# Designing a minibinder against quinol monooxygenase YgiN

Target, quinol monooxygenase YgiN from Hyphomicrobiales: MSYIVVARWVAKKEHQGDIERILQEFVPQCLTEPGCRSFVAHQSVERPQEFLLYEHYGEEKDFTDHQATSHFKELVLQRAVPLLESRERVPYRILA

Starting binder: GMSPLVKQAIKLVKQILAQVEKVGPNRAFSDPKIQKLQRQHRKVVKQMTDDEKYELAAYLSDVLKNGSPDYTEIVYSLLAALGVKIFKEAINR

Backbone model:
């Protein structure tokens, strides 16, 4: 069953540009994963420190594999996390 | 001995990790109890000297190396709250 992940990142004020660059590097690498069907990063128009990640995996295991990739460790854990004020992640299933 | 602030922060970390065990790593970042505990942890960390922050970082680094992989993301967040220099040193140990 398809597995949707919606992530919300809030960058520290002085680091929103850094998060933009990280996501620009990260998204293409996510799209090389066999289990990642779609990955789109959005920046809020009204609050540019806020980003929405819409992630579509073939199944839940594909999201687990995504978290085990070298690009997740390098770009998310090591580079993005220290520059974020907060983040959340919530799974969804497709209804329509 | 360990400072009271470091002991307090470690108690909060243990509560956070216990809640991660209950809700799973995917739901940890949206879990209201974990969010509340992280806010409390940040308040304790704000009161710390640099020496106390390094002591807490050593504890968190040990959790990262020796604990469940389900803790990895939350421990990275807790380390990042200690500041960029301490964070980089902890993840490279």
């Amino acid at each position: 069953m398809s597995y949707i992940v919606v992530a919300r990142w809030v960058a520290k004020k002085e680091h929103q540009g850094d998060i933009e660059r990280i996501l620009q590097e990260f998204v293409p690498q996510c799209l090389t994963e066999p289990g990642c069907r779609s990955f789109v990063a959005h920046q809020s128009v009204e609050r540019p420190q806020e980003f929405l990640l819409y992630e579509h995996y073939g199944e839940e295991k594909d999201f687990t594999d995504h978290q085990a990739t070298s690009h997740f460790k390098e770009l998310v854990l090591q580079r993005a996390v220290p520059l974020l004020e907060s983040r959340e992640r919530v799974p969804y299933r497709i209804l329509a | 001995g360990m400072s009271p602030l470091v002991k307090q922060a470690i108690k909060l970390v243990k509560q956070i990790l216990a809640q991660v065990e209950k809700v799973g790593p995917n739901r940890a970042f949206s879990d209201p109890k974990i969010q509340k505990l992280q806010r409390q942890h940040r308040k304790v960390v704000k009161q710390m000297t640099d020496d106390e922050k390094y002591e807490l970082a050593a504890y968190l680094s040990d959790v990262l190396k020796n604990g469940s992989p389900d803790y990895t993301e939350i421990v990275y967040s807790l380390l990042a709250a200690l500041g960029v220099k301490i964070f980089k040193e902890a993840i490279n140990r």

Every structure and binding outcome here comes from a computed prediction, not a measurement.

## The binder's helices 4 and 5

The first variant makes two substitutions in helix 4, E73Q and Y76H. Binder E73 forms salt bridges with target R87 and R89, hydrogen-bonds to Q67 and rests against F72 and L77, while binder Y76 also leans on target L77. In this variant, the predicted hold on the target is much weaker. No reliable pose emerges, and with a charge and a large ring altered together, neither substitution can be singled out. Both are dropped.

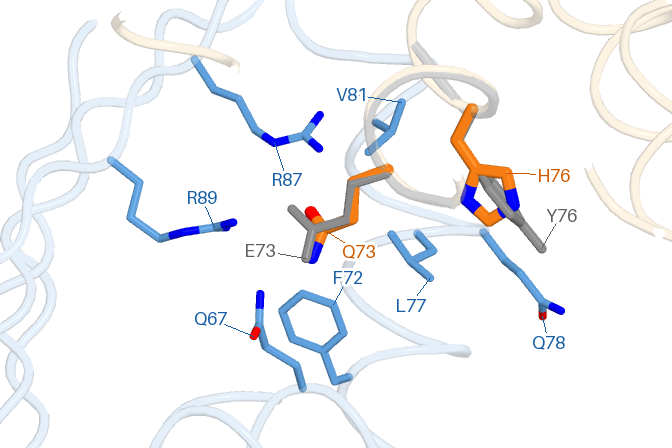
E73Q and Y76H, overlaid on the earlier pose near target Q67, F72, L77, R87 and R89, with old side chains gray, new ones orange and target residues blue. These views use one predicted model apiece and draw its polar contacts as dashes; a bond that most other predictions lack is treated as absent in the text.

A80K changes a small helix 4 residue that sits against target V81 and P82. The predicted outcome, compared with the starting design, is a large loss. The model cannot place the binder with confidence, probably because a long, charged lysine fits poorly in this close, nonpolar contact. Alanine stays.

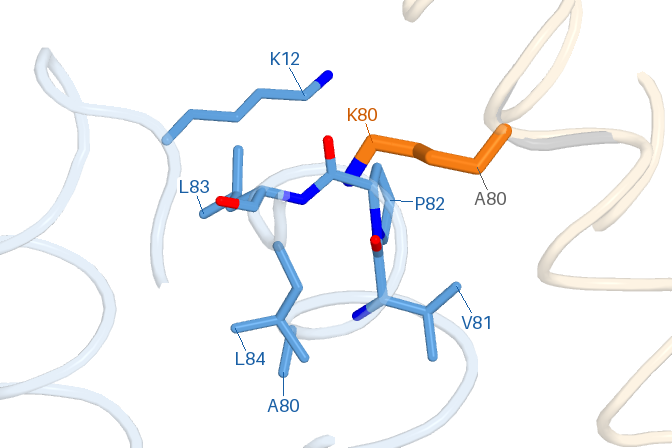
A80K, overlaid on the earlier pose near target K12, V81, P82 and L83.

In helix 5, I91K replaces an isoleucine that lies against target Q78. The computed verdict is essentially unchanged binding. The pose shifts: the lysine meets target K73 and forms a salt bridge with E74, and binder N26 and F29 gain contacts, but binder F87 leaves target P82. These gains and losses may cancel, and I91 is retained.

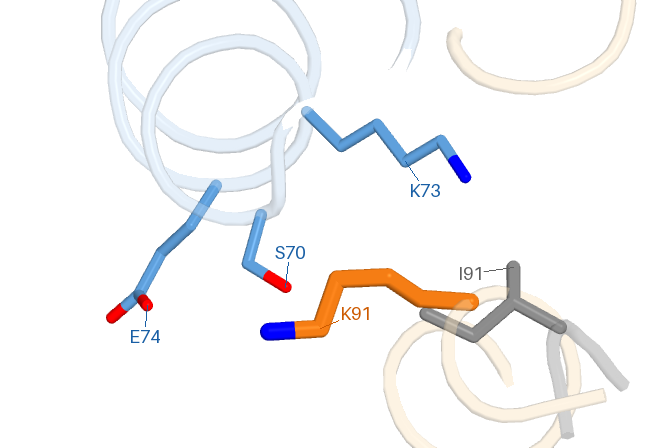
I91K near target S70, K73 and E74, with the old binder overlaid on the new pose.

E73K reverses the charge of the binder glutamate that pairs with target R87 and R89. Should it be made, recognition of the target is expected to deteriorate sharply. No dependable pose remains, and repulsion between the lysine and the arginines is a likely cause.

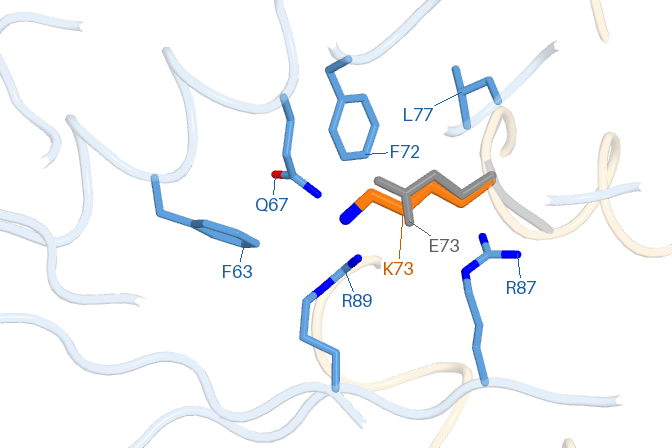
E73K, overlaid on the earlier pose near target Q67, F72, R87 and R89.

E73A trims the same glutamate, with its salt bridges and its hydrogen bond to target Q67, to a methyl group. Introduced into the starting design, it produces a predicted loss in binding, milder than with lysine. The pose is again uncertain. Since alanine repels nothing, the site appears to need a polar partner for the arginines. The starting design remains the best design so far.

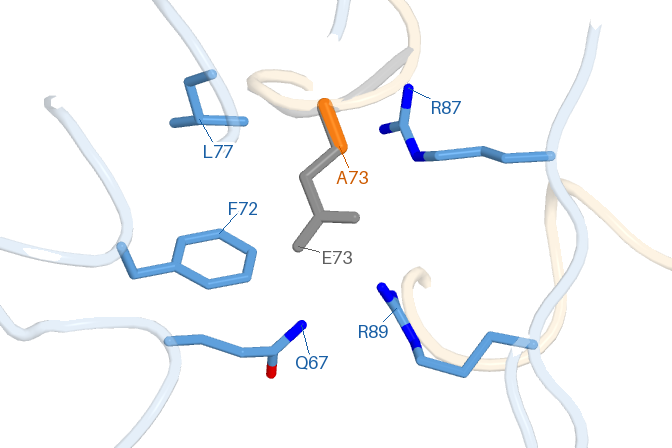
E73A, overlaid on the earlier pose near target Q67, F72, L77, R87 and R89.

## Helix 5 and the binder's loop

K88Y replaces a helix 5 lysine that has no consistent contact with the target. In this variant, the modelled hold on the target is much stronger. The tyrosine lies against target P82, while in the binder's loop N26 gains hydrogen bonds to target T64 and Q67, and R27 meets P91. Aromatic rings pack well on proline, and this added contact may steady the whole pose. K88Y is carried forward.

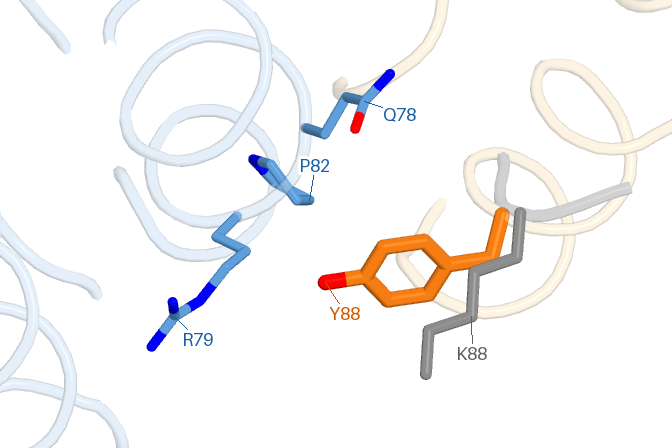
K88Y beside target Q78, R79 and P82.

R27A shortens that loop arginine, which hydrogen-bonds to target Y3, forms a salt bridge with E60 and rests on P91. The predicted outcome, against the best design so far, is a loss. Alanine makes no lasting contact, presumably because it lacks both the reach and the polar tip. R27 stays.

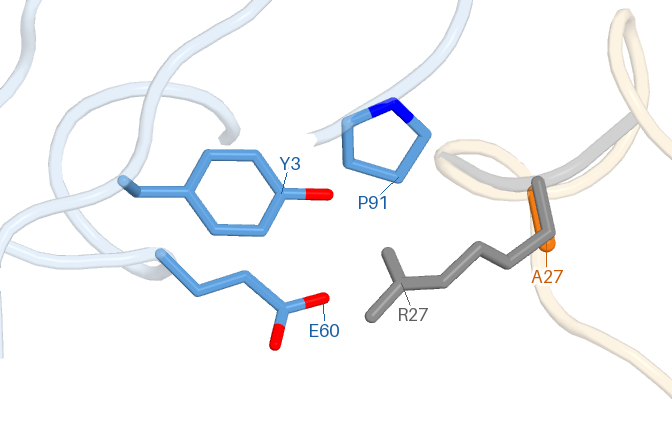
R27A beside target Y3, E60 and P91.

## Across from target R87

S77D changes a helix 4 serine that hydrogen-bonds to target R87. The computed verdict is improved binding. Aspartate turns that contact into a salt bridge, a plausible source of the gain. Binder F29 also forms a backbone-to-backbone hydrogen bond with target R89, and binder Y88 bonds to the backbone of Q78, although some packing on target L77 and Q78 is lost. S77D joins the best design so far.

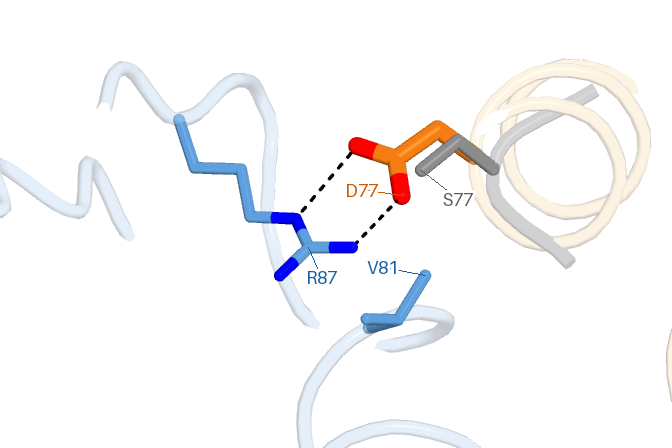
S77D beside target V81 and R87.

D77M swaps the new aspartate, salt-bridged to target R87, for a flexible nonpolar side chain. With this substitution, recognition is predicted to deteriorate. Methionine packs against target V81, S86 and R87, and binder A80 and F87 gain contacts, but the salt bridge goes, as does a backbone hydrogen bond between binder S30 and target R89. The extra packing apparently cannot replace these polar links, so aspartate stays.

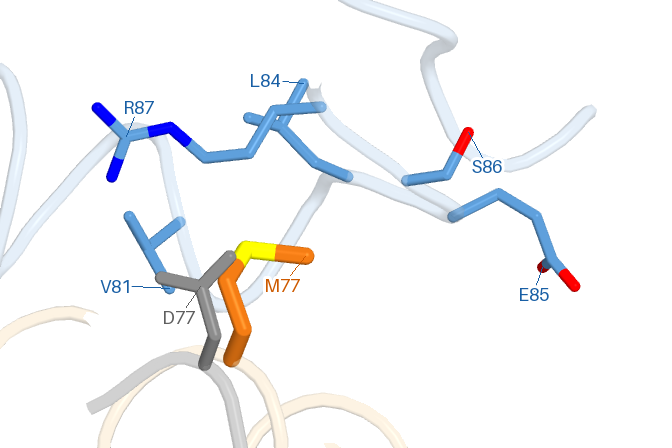
D77M beside target V81, L84, E85, S86 and R87.

The next variant combines R42K and D77Y. Binder R42, in helix 2, only grazes target E85, while D77 pairs with R87. Introduced into the best design so far, the pair produces a large predicted loss. The lysine still just brushes E85. The tyrosine lies on target V81 and R87 without a salt bridge, and binder F29 loses its backbone bond to R89. The tyrosine is the likelier cause, though it is not tested alone. Neither substitution is kept.

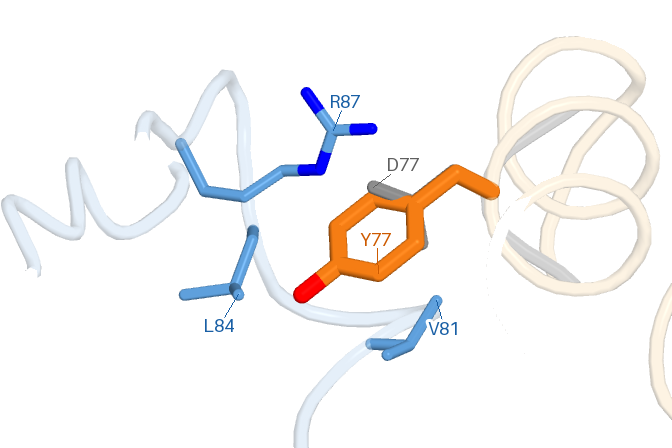
D77Y beside target V81, L84 and R87.

## Along helix 4

Y76F removes the hydroxyl from the binder ring that leans on target L77. In this variant, the predicted hold is about the same. Phenylalanine keeps that contact, suggesting that the ring does the work and the hydroxyl adds little. Y76 is retained.

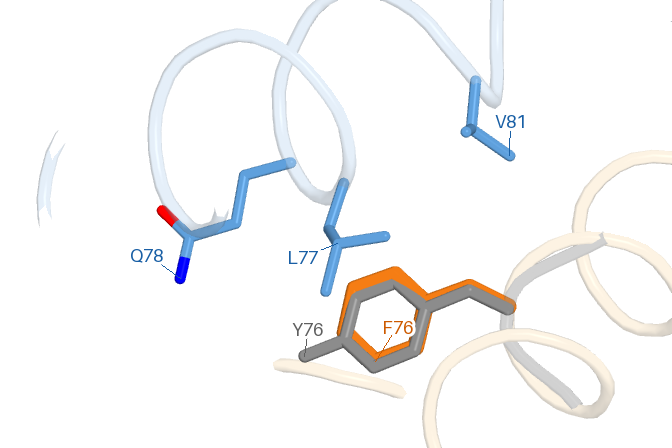
Y76F beside target L77, Q78 and V81.

E73D shortens the binder glutamate, which now packs on target F72 and R87 and forms salt bridges with R87 and R89. The computed outcome, against the best design so far, is a wash. Aspartate preserves the salt bridges and the F72 contact and adds a backbone hydrogen bond with R87. Binder Y76 and I91 regain target Q78, while S30 loses its backbone bond to R89. The arginines seem flexible enough to meet either acid, and E73 stays.

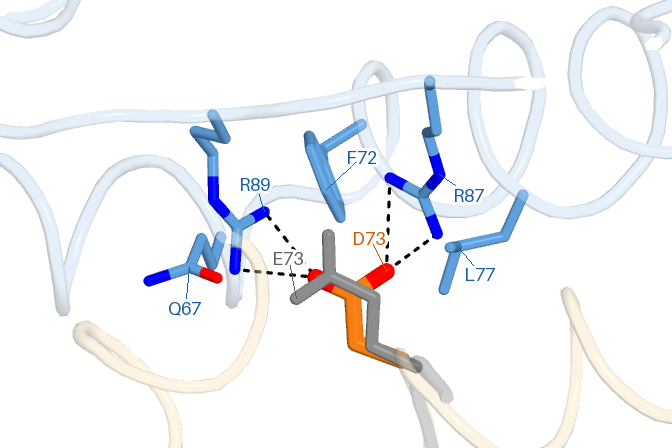
E73D beside target Q67, F72, L77, R87 and R89.

D77E lengthens the other binder acid paired with target R87. The predicted verdict is little change in binding. The salt bridge survives, with small shifts in packing elsewhere, so the carboxylate probably matters more than its exact reach. D77 is retained.

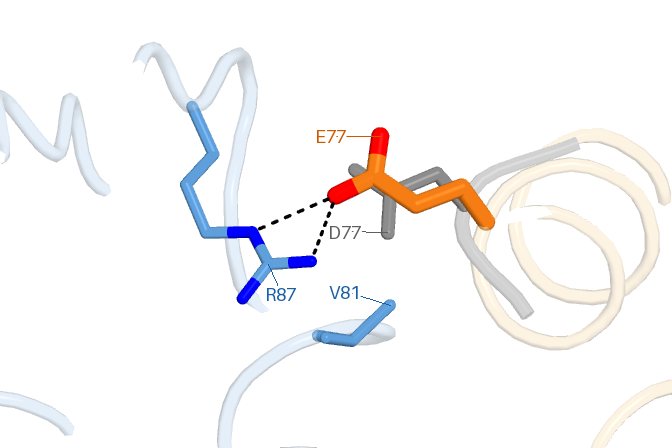
D77E beside target V81 and R87.

Y54R and E73Q come together. Binder Y54, in helix 3, has no regular contact with the target, while E73 still pairs with target R87 and R89 and packs on F72. Should both be made, recognition is expected to improve. R54 likewise forms no stable contact, but Q73 hydrogen-bonds to target Q67, R87 and R89 and packs on F72 and L77. An amide can both donate and accept hydrogen bonds, which may suit this site, especially with binder D77 supplying a nearby charge. Neither substitution is tested alone, so the gain belongs to the pair, and both are carried forward. E73Q also appeared in the first variant, whose loss may therefore reflect Y76H or the different background.

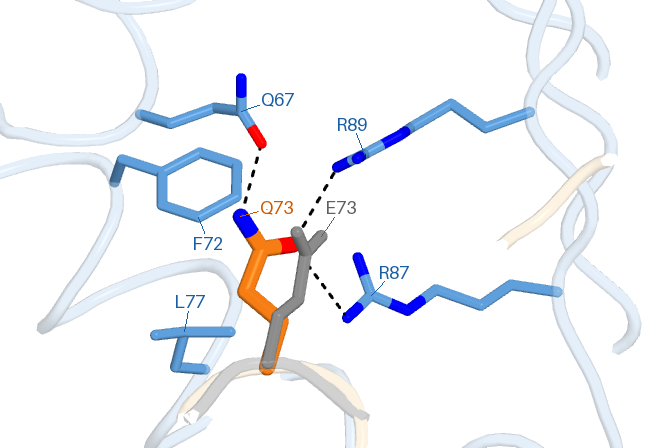
E73Q beside target Q67, F72, L77, R87 and R89.

D77T replaces the binder aspartate that rests against target R87 and forms a salt bridge with it. Introduced into the best design so far, it produces a large loss in predicted binding. No trustworthy pose is found. Neutral serine was tolerated earlier, but with position 73 now uncharged this acid may matter more, and threonine's branched side chain may also sit poorly in the helix. D77 stays.

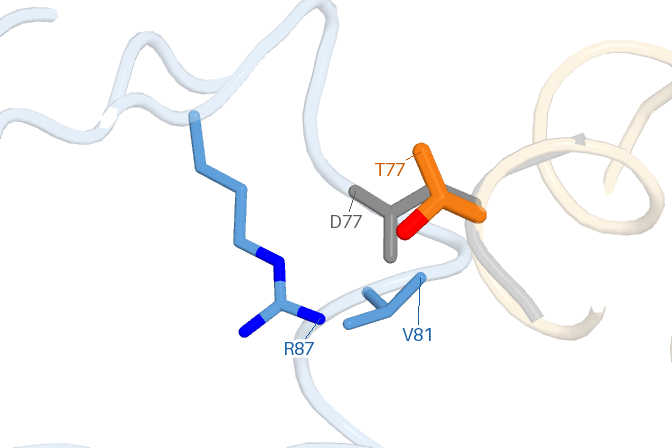
D77T, overlaid on the earlier pose near target V81 and R87.

## The edges of the interface

F87H changes a helix 5 ring that lies on target P82. In this variant, the modelled hold is weaker. Histidine touches both V81 and P82, and binder V84 reaches target L83, but binder Y88 loses its hydrogen bond to the Q78 backbone. A smaller, more polar ring probably suits this nonpolar patch less well, and F87 is kept.

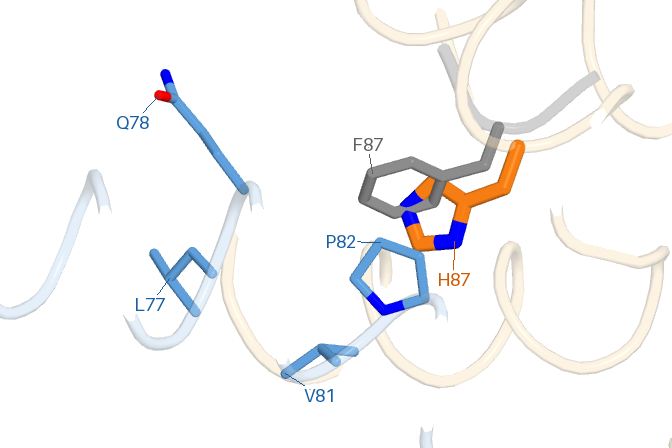
F87H beside target L77, Q78, V81 and P82.

R42M removes the charge from the helix 2 arginine that only skims target E85. The predicted outcome, against the best design so far, is roughly even. Methionine makes no persistent contact, binder Q35 gains a hydrogen bond to target E88, and D77 loses some packing on R87. Position 42 appears to contribute little, and the substitution is not adopted.

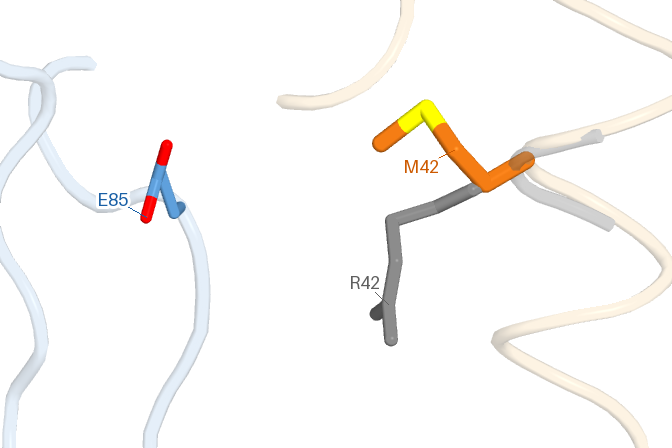
R42M near target E85.

## The whole interface

The best design overall carries Y54R, E73Q, S77D and K88Y. It is predicted to bind much better than the starting design, and its interface is modelled with confidence.

Final binder: GMSPLVKQAIKLVKQILAQVEKVGPNRAFSDPKIQKLQRQHRKVVKQMTDDEKRELAAYLSDVLKNGSPDYTQIVYDLLAALGVKIFYEAINR

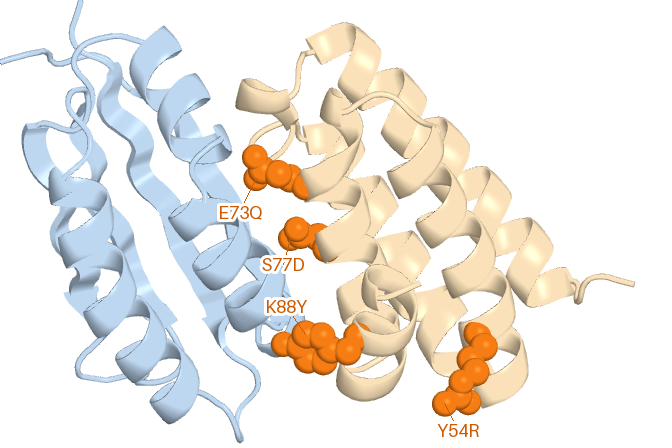
The final complex, with the target pale blue, the binder pale orange and side chains that differ from the start as orange spheres.

The predictions favor polar partners for the target's strand arginines, R87 and R89. Binder position 73 does well with glutamate or aspartate, or with glutamine as in the final design, and poorly with alanine or lysine. Position 77 is best served by an acid of either length. Methionine and threonine fare worse there, as does the variant containing tyrosine.

On the target's helical patch of L77, V81 and P82, the predictions favor nonpolar packing: tyrosine or phenylalanine at binder position 76, a small alanine at 80, phenylalanine at 87 and tyrosine at 88. That last tyrosine gives the largest predicted gain. Lysine at 80 and histidine at 87 are best avoided, and histidine at 76 is suspect.

The binder's loop completes the modelled interface, with N26 hydrogen-bonding to target E60, T64 and Q67, R27 resting on P91, and F29 lying on both arginines and bonding to the R89 backbone. Only R27 is tested there, and the predictions favor keeping its long side chain. Binder positions 42 and 91 look more tolerant, so the priorities are polar contacts with the arginines and close packing around target P82.